# Fitting an antibody to a Pseudomonas immunity protein

How does an antibody grip a surface where methionines and aromatic rings lie among charged side chains? It must cover the greasy parts while compensating any polar group it pulls out of water. That is the problem posed by our target, immunity protein 10 of a Pseudomonas polymorphic toxin system.

Target sequence: MDSVKILIIKNGKRQSAELLCDSENLSITFVMADGYRNSYFGDDFYKCLGHVREDHRDVTFLCKGAKINVHPSTMSSQMSLGVKAYELTLGKQAFRSDLVSIFDYEENNLTNEPEVQEEFFMRWVESDISDE

Starting antibody Fv: VH: QVQLQQSGPRLVRPSQTLSLTCAISGDSINKDGRLWSWIRQSPSRGLEWLGRTYYDEKWRNEYAVSVKSRITVNPDTSRNQFTLQLNSVTPEDTALYYCARAGSTFNVFAFDYWGQGTLVTVSS VL: QSALTQPASVSGSPGQSITISCTGTSSDVRLIELLTWYQQHPDKAPKVLLYYVRVRPSGVSSRFSGSKSGNTASLTISGLQAEDQADYHCSSYDRSDGNVFGGGTKLTVL

Backbone model:
């Protein structure tokens, strides 16, 4: 069980929240300062964080895992359980230099709808990728 | 154009080591995102992935559980090739062996280029 | 047993559409989300037709399409042609087993 802190905005107030990551059960327990605590399950931590955000649409999650163009590769999902993911640009191949932690701070282009991230990812997969 | 050219013996005796080589042209073995695999095909088991090598800050390997104790896949960057060694073979290892490339970790290990195939018979 | 199950054979007539199924275990739908299809003619290496269930590589005819529902992926070949007579393999990736293949389906064009 690994603990990670992220910043969120709730009711217009920046505050710290805690994510308790359980690699054995593939879950994230979302903990807020007011005592809120709930667990979310998924195929990897990227998807677990997606379920947290779906259940808390009134919260802004200030992390890379909430960014529209951030998605793990298949290998990253399997090997790092989705903690490492890529910042994707349409029409461009993803490289190791595009690798980020889903928990890294981010304030731009965020969504609480994992479907929006998946739609962007499929657009990227289907785009005419320049790889040289 | 990417091409994979296989070489190696076609007959191996039981208990010996099966060794095959895959030479790469039109691509570099250590290019970011490339994954280099050995796959075999037989009537009884169909297609069976055996293992891979790839470069990610260092050379790494991943092997199928069924052969993990007997397999080694080694890169050779100076010759732009990679090898399969399968120890302690039995007649059940008789198959058509392929080397193959997956071009990206996002292509979910889809093999876009294959060698010509080498039919290896394990027999006394 | 294989983690992916395909019918041993399917058949169709020229001009028809046919569908080949690939079913994973009911407990692991992740295999189907990563599903790849290969076409293999006699004495040739397999060739990728689709990956990520439905994405066609450059140069693959739009007559080949893919879909999924639940724990089953489907390859559909529309406007069946004599040249489509081949073996078809589904494939995926699993953390514990690596790359996995279905048993293959022989398509006969009558």
């Amino acid at each position: 069980m690994d603990s990670v802190k992220i910043l969120i905005i709730k009711n217009g107030k920046r505050q710290s929240a805690e994510l308790l990551c359980d690699s054995e059960n593939l879950s994230i327990t979302f903990v807020m300062a007011d005592g809120y605590r709930n667990s979310y399950f998924g195929d990897d931590f990227y998807k677990c964080l997606g379920h947290v955000r779906e259940d808390h649409r009134d919260v802004t999650f200030l992390c890379k895992g909430a960014k529209i163009n951030v998605h793990p590769s298949t290998m990253s999902s399997q090997m790092s359980l989705g903690v490492k993911a890529y910042e994707l640009t349409l029409g461009k191949q993803a490289f190791r230099s595009d690798l980020v932690s889903i928990f890294d701070y981010e304030e731009n282009n965020l969504t609480n709808e994992p479907e929006v991230q998946e739609e962007f990812f499929m657009r990227w997969v289907e785009s005419d990728i320049s790889d040289e | 154009q990417v091409q994979l050219q296989q070489s190696g013996p076609r007959l191996v005796r039981p208990s010996q080591t099966l060794s095959l080589t895959c030479a790469i042209s039109g691509d570099s073995i250590n290019k970011d995102g490339r994954l280099w695999s050995w796959i075999r095909q037989s009537p009884s088991r169909g297609l069976e992935w055996l293992g891979r090598t790839y470069y990610d800050e260092k050379w790494r390997n991943e092997y199928a559980v069924s052969v993990k104790s007997r397999i080694t896949v080694n890169p050779d960057t100076s010759r732009n090739q990679f090898t399969l060694q399968l120890n302690s073979v039995t007649p059940e290892d008789t198959a058509l062996y392929y080397c193959a490339r997956a071009g990206s970790t996002f292509n979910v290990f889809a093999f876009d280029y294959w060698g010509q195939g080498t039919l290896v018979t394990v027999s006394s | 047993q294989s983690a992916l199950t395909q019918p041993a054979s399917v058949s169709g007539s020229p001009g028809q559409s046919i569908t080949i199924s690939c079913t994973g275990t009911s407990s692991d739908v992740r295999l189907i989300e990563l599903l790849t299809w290969y076409q293999q003619h006699p004495d040739k290496a397999p060739k990728v037709l689709l990956y990520y269930v439905r994405v066609r590589p450059s140069g693959v005819s739009s007559r080949f399409s893919g879909s999924k529902s639940g724990n089953t992926a489907s390859l559909t070949i529309s406007g069946l042609q004599a040249e489509d007579q081949a073996d078809y393999h589904c494939s995926s990736y699993d953390r514990s087993d690596g790359n996995v293949f279905g048993g293959g389906t022989k398509l006969t064009v009558l």

Every structure and binding verdict here comes from computation, not measurement. Antibody residues are labelled heavy or light and numbered sequentially along each chain. Each design edits the template, meaning the best design so far.

## Light tyrosine 52 to isoleucine

Problem: Light Tyr52, in CDR-L2, hydrogen-bonds to target Thr74 and rests against Phe121 and Val125. What happens with isoleucine?

Solution: The design ranks lower, and the template stays. No reliable pose emerges, but isoleucine lacks both ring and hydroxyl, and either could matter.

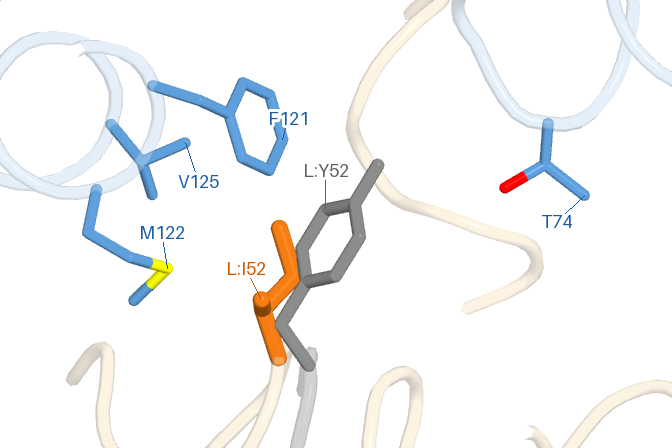
Light tyrosine 52 to isoleucine near target Thr74, Phe121 and Val125, with the old side chain gray, the new one orange and target residues blue. The close-ups each come from a single predicted structure, whose polar contacts are dashed; the text follows the consensus of the predictions, so the two can differ.

## Heavy threonine 105 to tyrosine, light tyrosine 52 to valine, light arginine 54 to lysine

Problem: Heavy Thr105 touches target Met75, light Tyr52 meets target Thr74, Phe121 and Val125, and light Arg54 forms a salt bridge with target Glu126. What if all three change?

Solution: Computed binding goes down, and the edits are dropped. The pose is uncertain. Losing light Tyr52 is a plausible cause, though not isolated here.

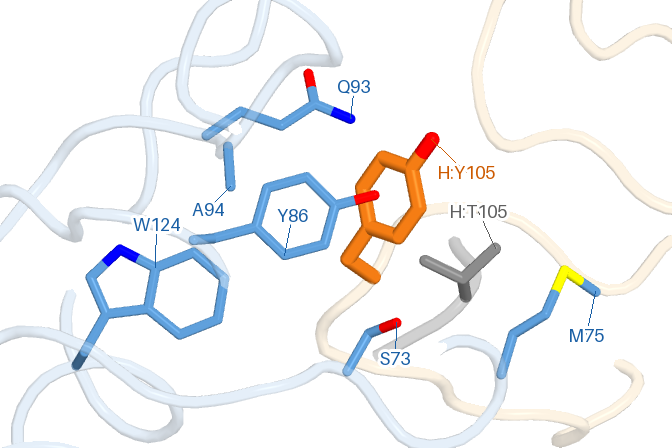
Heavy threonine 105 to tyrosine, overlaid on the template's pose, near target Ser73, Met75 and Tyr86.

## Light tyrosine 52 to arginine

Problem: Can arginine take over from light Tyr52 against target Thr74, Phe121 and Val125?

Solution: This design is expected to be a far weaker binder and is set aside. It cannot be placed confidently, but a charge probably suits this largely nonpolar patch poorly.

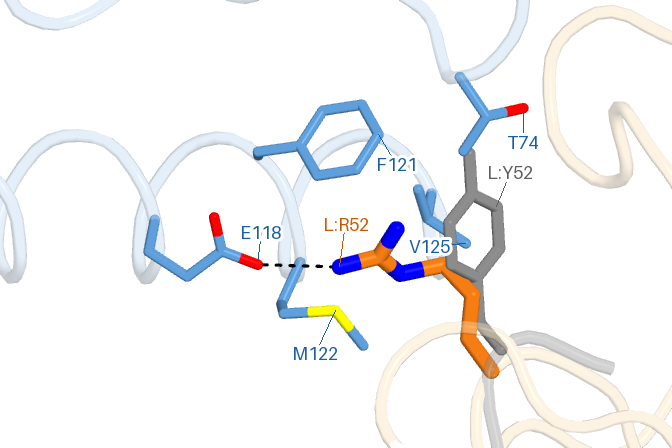
Light tyrosine 52 to arginine near target Thr74, Glu118, Phe121 and Val125.

## Light arginine 30 to lysine

Problem: Light Arg30, in CDR-L1, leans on target Asp43. Does lysine make a difference?

Solution: The design ranks about level, so the template stands. Lysine also touches target Asp43, suggesting that either long, positive side chain serves.

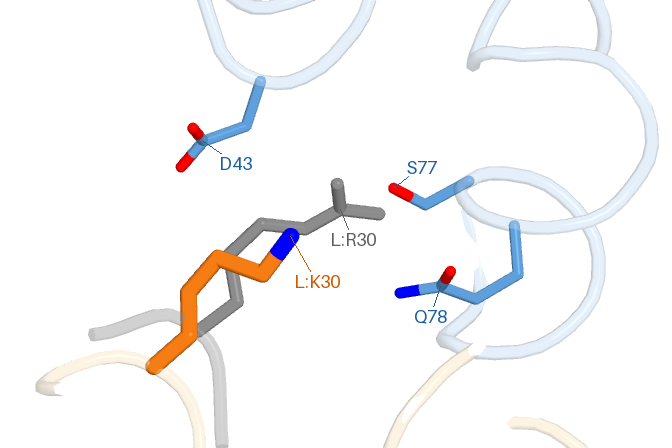
Light arginine 30 to lysine near target Asp43, Ser77 and Gln78.

## Heavy phenylalanine 106 to asparagine

Problem: Heavy Phe106, in CDR-H3, sits among target Pro72, Ser73, Tyr86, Ala94, Phe121 and Trp124. How does asparagine fare?

Solution: It underperforms in silico and is not kept. Asparagine touches target Trp124 and Val125 and hydrogen-bonds to the latter's backbone, while heavy Tyr54 loses target Met75. A small amide probably cannot fill this aromatic pocket.

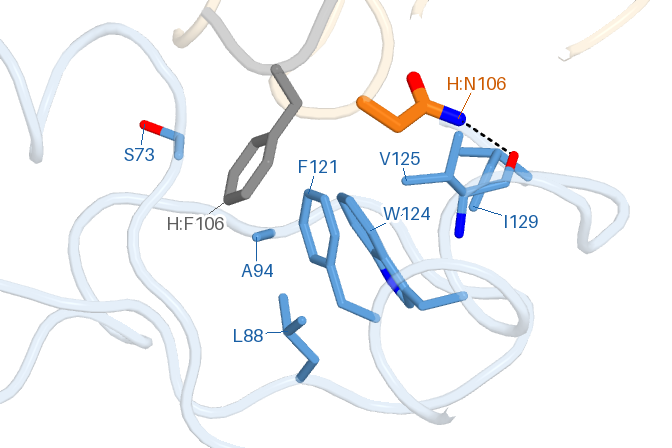
Heavy phenylalanine 106 to asparagine near target Phe121, Trp124 and Val125.

## Light tyrosine 52 to serine

Problem: Light Tyr52 offers target Thr74 a hydrogen bond while contacting Phe121 and Val125. What does serine, also hydroxyl-bearing, do?

Solution: Computed binding goes down sharply, so tyrosine remains. There is no dependable pose, but serine is likely too short to reach the same partners.

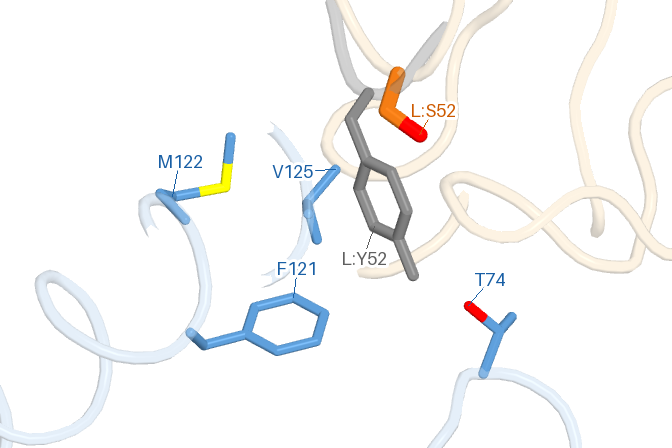
Light tyrosine 52 to serine, overlaid on the template's pose, near target Thr74, Phe121 and Val125.

## Heavy valine 108 to proline

Problem: Heavy Val108, in CDR-H3, lies against target Thr74. What follows from proline here?

Solution: The design ranks higher and becomes the template. Proline touches both target Thr74 and Met75. Elsewhere, light Arg30 gains a salt bridge to target Asp44, and heavy Lys31 loses one to target Glu132. Proline's ring may steady the loop while extending nonpolar contact.

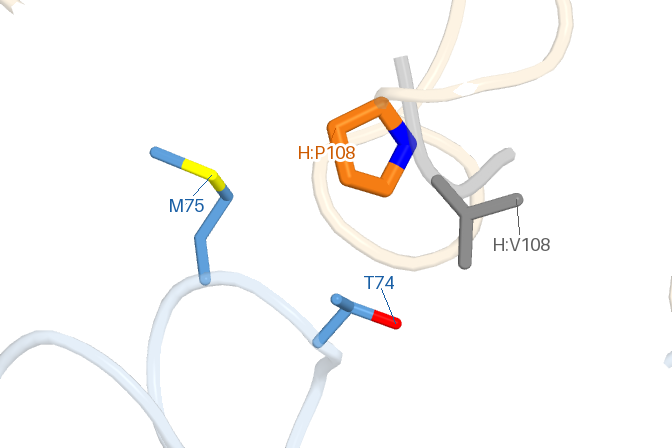
Heavy valine 108 to proline beside target Thr74 and Met75.

## Heavy phenylalanine 109 to threonine, light glutamate 33 to tryptophan, light tyrosine 93 to aspartate

Problem: Heavy Phe109 grazes target Thr74, light Glu33 pairs with target Lys47 near the like-charged Asp43, and light Tyr93 covers target Thr74 and Gln78. How do their replacements compare?

Solution: Computed binding is about unchanged, as is the choice of template. Heavy Thr109 has no stable contact, light Trp33 brushes target Asp43 and Lys47, and light Asp93 hydrogen-bonds to target Gln78. Gains and losses may cancel.

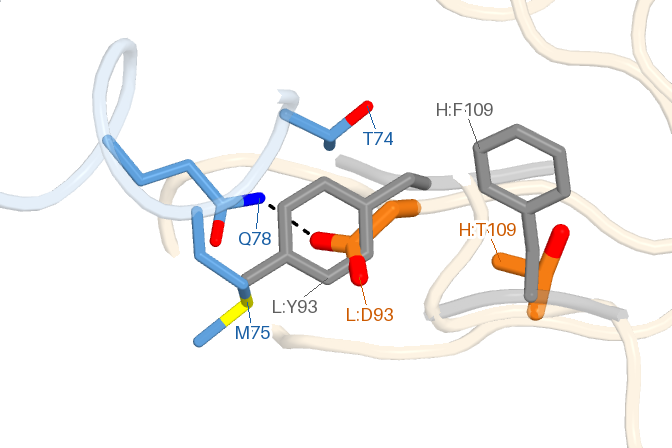
Light tyrosine 93 to aspartate and heavy phenylalanine 109 to threonine near target Thr74, Met75 and Gln78.

## Heavy threonine 105 to proline

Problem: Heavy Thr105 touches target Met75 and makes backbone-to-backbone hydrogen bonds with Thr74 and Met75. How does proline do?

Solution: The edit is expected to help and carries forward. The backbone bonding persists and proline adds contact with target Ser73, although light-chain salt bridges to target Asp44 and Lys47 disappear. Proline plausibly holds the loop in its bound shape.

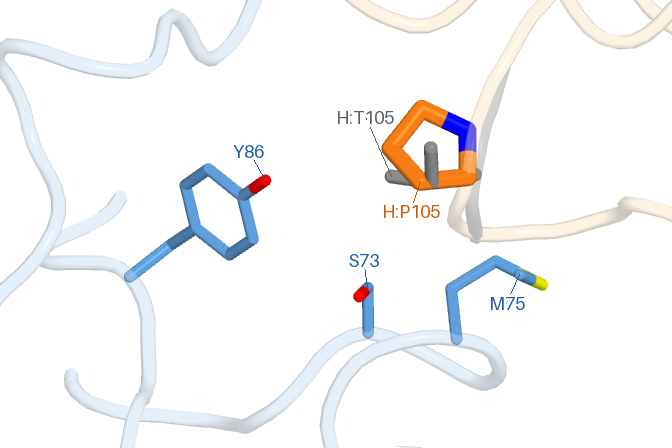
Heavy threonine 105 to proline near target Ser73, Met75 and Tyr86.

## Heavy aspartate 32 to arginine, heavy arginine 52 to lysine, light tyrosine 51 to phenylalanine

Problem: Heavy Asp32, in CDR-H1, touches target Arg96 and hydrogen-bonds to its backbone. Heavy Arg52 has no consistent partner, and light Tyr51, in the framework, meets target Val125. What do these edits bring?

Solution: The design ranks far lower and is discarded. Its pose is unresolved. Repulsion between heavy Arg32 and target Arg96 is a reasonable suspect, but the edits are not separated.

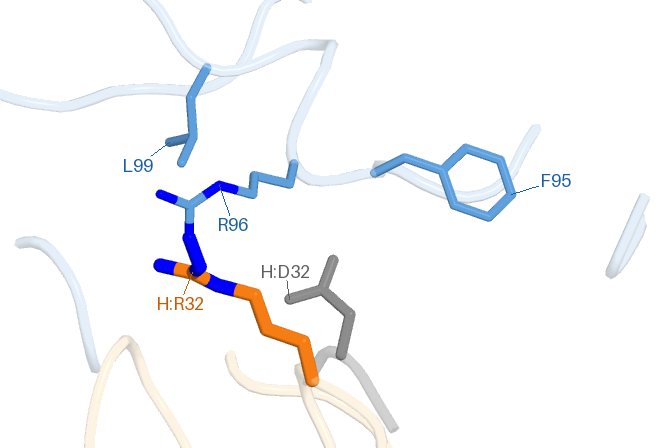
Heavy aspartate 32 to arginine near target Phe95, Arg96 and Leu99.

## Heavy lysine 31 to alanine, heavy tyrosine 54 to phenylalanine, heavy glycine 103 to lysine

Problem: Heavy Tyr54, in CDR-H2, contacts target Met75, while heavy Lys31 and Gly103 make no lasting target contact. What is the combined effect?

Solution: The design outperforms the template in silico and replaces it. Heavy Phe54 spans target Met75 and Met79, heavy Lys103 reaches target Glu132, and heavy Ala31 stays unengaged. Better methionine coverage and a lysine near an acid may both contribute, but no single edit can take credit.

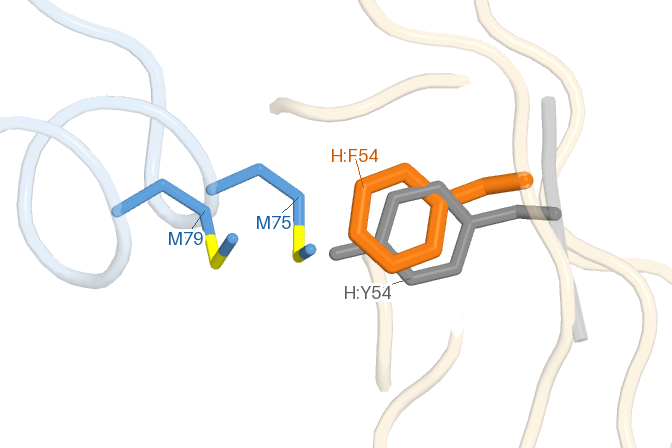
Heavy tyrosine 54 to phenylalanine beside target Met75 and Met79.

## Heavy phenylalanine 106 to tyrosine, light arginine 54 to lysine, light serine 58 to proline

Problem: Heavy Phe106 nestles among target Tyr86, Phe121 and Trp124, light Arg54 pairs with target Glu126, and light Ser58 skims target Ile129. Where does this combination land?

Solution: It is expected to be a weaker binder, so the template holds. Heavy Tyr106 stays in the pocket and hydrogen-bonds to target His71's backbone, light Lys54 only grazes target Glu126, and light Pro58 has no steady partner. The lost salt bridge or the cost of burying a hydroxyl could be responsible.

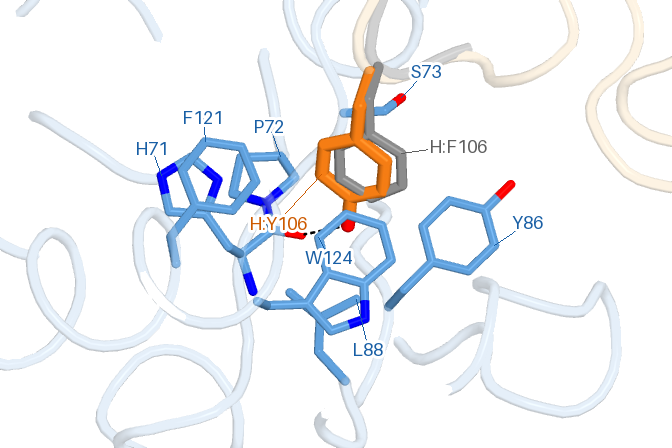
Heavy phenylalanine 106 to tyrosine among target His71, Tyr86, Phe121 and Trp124.

## Heavy proline 105 to lysine

Problem: Heavy Pro105 touches target Ser73 and Met75, with backbone bonds to Thr74 and Met75. What does lysine change?

Solution: The edit is expected to hurt badly, and proline stays. Lysine adds contact with target Tyr86 and a hydrogen bond to Ala94's backbone, but loses the Thr74 bond. Heavy Asp32 also loses its salt bridge to target Arg96. A looser loop may outweigh the added contacts.

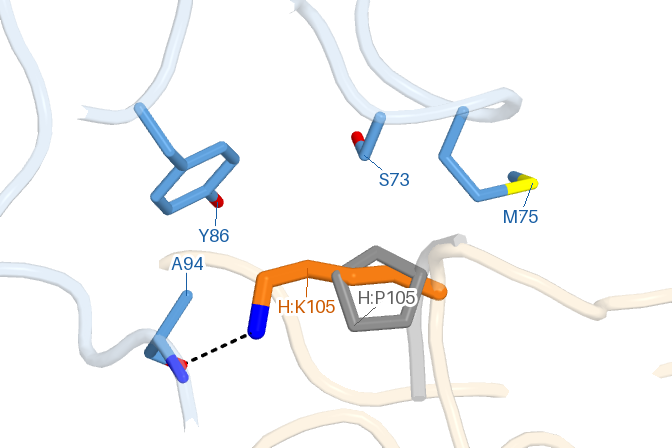
Heavy proline 105 to lysine near target Ser73, Met75, Tyr86 and Ala94.

## Heavy aspartate 32 to serine, heavy arginine 60 to lysine, light tyrosine 51 to phenylalanine

Problem: Heavy Asp32 touches target Phe95 and holds Arg96 by a salt bridge and a hydrogen bond to its backbone. Heavy Arg60 brushes target Met79, and light Tyr51 skims target Val125 and Ile129. How does this trio fare?

Solution: It ranks about the same and is not adopted. Heavy Ser32 keeps the target Phe95 contact and Arg96 backbone bond, heavy Lys60 nears the like-charged target Lys84, and light Phe51 rests on target Val125. The salt bridge seems dispensable in this combination.

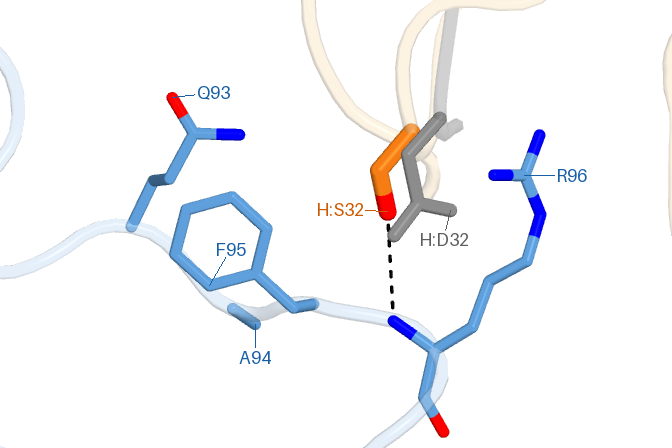
Heavy aspartate 32 to serine near target Phe95 and Arg96.

## Light arginine 95 to leucine

Problem: Light Arg95, in CDR-L3, hydrogen-bonds to target Asp43's backbone. What does leucine do there?

Solution: Computed binding goes down, and arginine is retained. Leucine finds no stable contact, probably because its shorter side chain cannot donate that hydrogen bond.

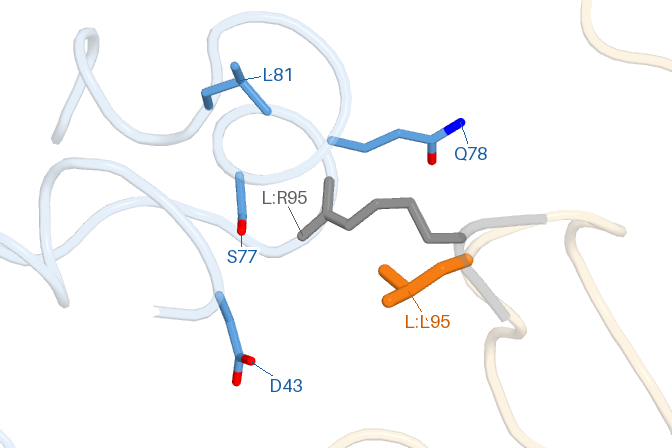
Light arginine 95 to leucine near target Asp43, Ser77, Gln78 and Leu81.

## The resulting antibody and what the target wants

The best design ranks far higher than the start. Its edits all lie in the heavy chain: valine 108 to proline, threonine 105 to proline, lysine 31 to alanine, tyrosine 54 to phenylalanine and glycine 103 to lysine.

Its sequence: VH: QVQLQQSGPRLVRPSQTLSLTCAISGDSINADGRLWSWIRQSPSRGLEWLGRTFYDEKWRNEYAVSVKSRITVNPDTSRNQFTLQLNSVTPEDTALYYCARAKSPFNPFAFDYWGQGTLVTVSS VL: QSALTQPASVSGSPGQSITISCTGTSSDVRLIELLTWYQQHPDKAPKVLLYYVRVRPSGVSSRFSGSKSGNTASLTISGLQAEDQADYHCSSYDRSDGNVFGGGTKLTVL

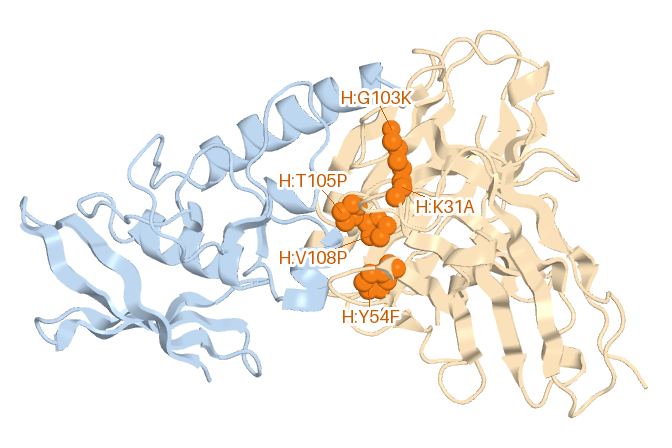
The whole complex, with the target pale blue, the antibody pale orange and side chains that differ from the start as orange spheres.

The predictions favor a CDR-H3 with prolines at heavy 105 and 108 against target Ser73 through Met75, and phenylalanine at heavy 106 in the aromatic pocket. They also favor tyrosine at light 52, which combines a hydrogen bond with nonpolar contact and outranks every replacement tried. Heavy Phe54 over the target's methionines and heavy Lys103 near target Glu132 are favored only as part of a group.

Around that core, the preferred model has light Arg95 bonded to target Asp43's backbone, light Arg54 paired with target Glu126, and a small polar residue at heavy 32 facing target Arg96. The predictions argue against lysine at heavy 105, asparagine at heavy 106, leucine at light 95 and, less certainly, arginine at heavy 32.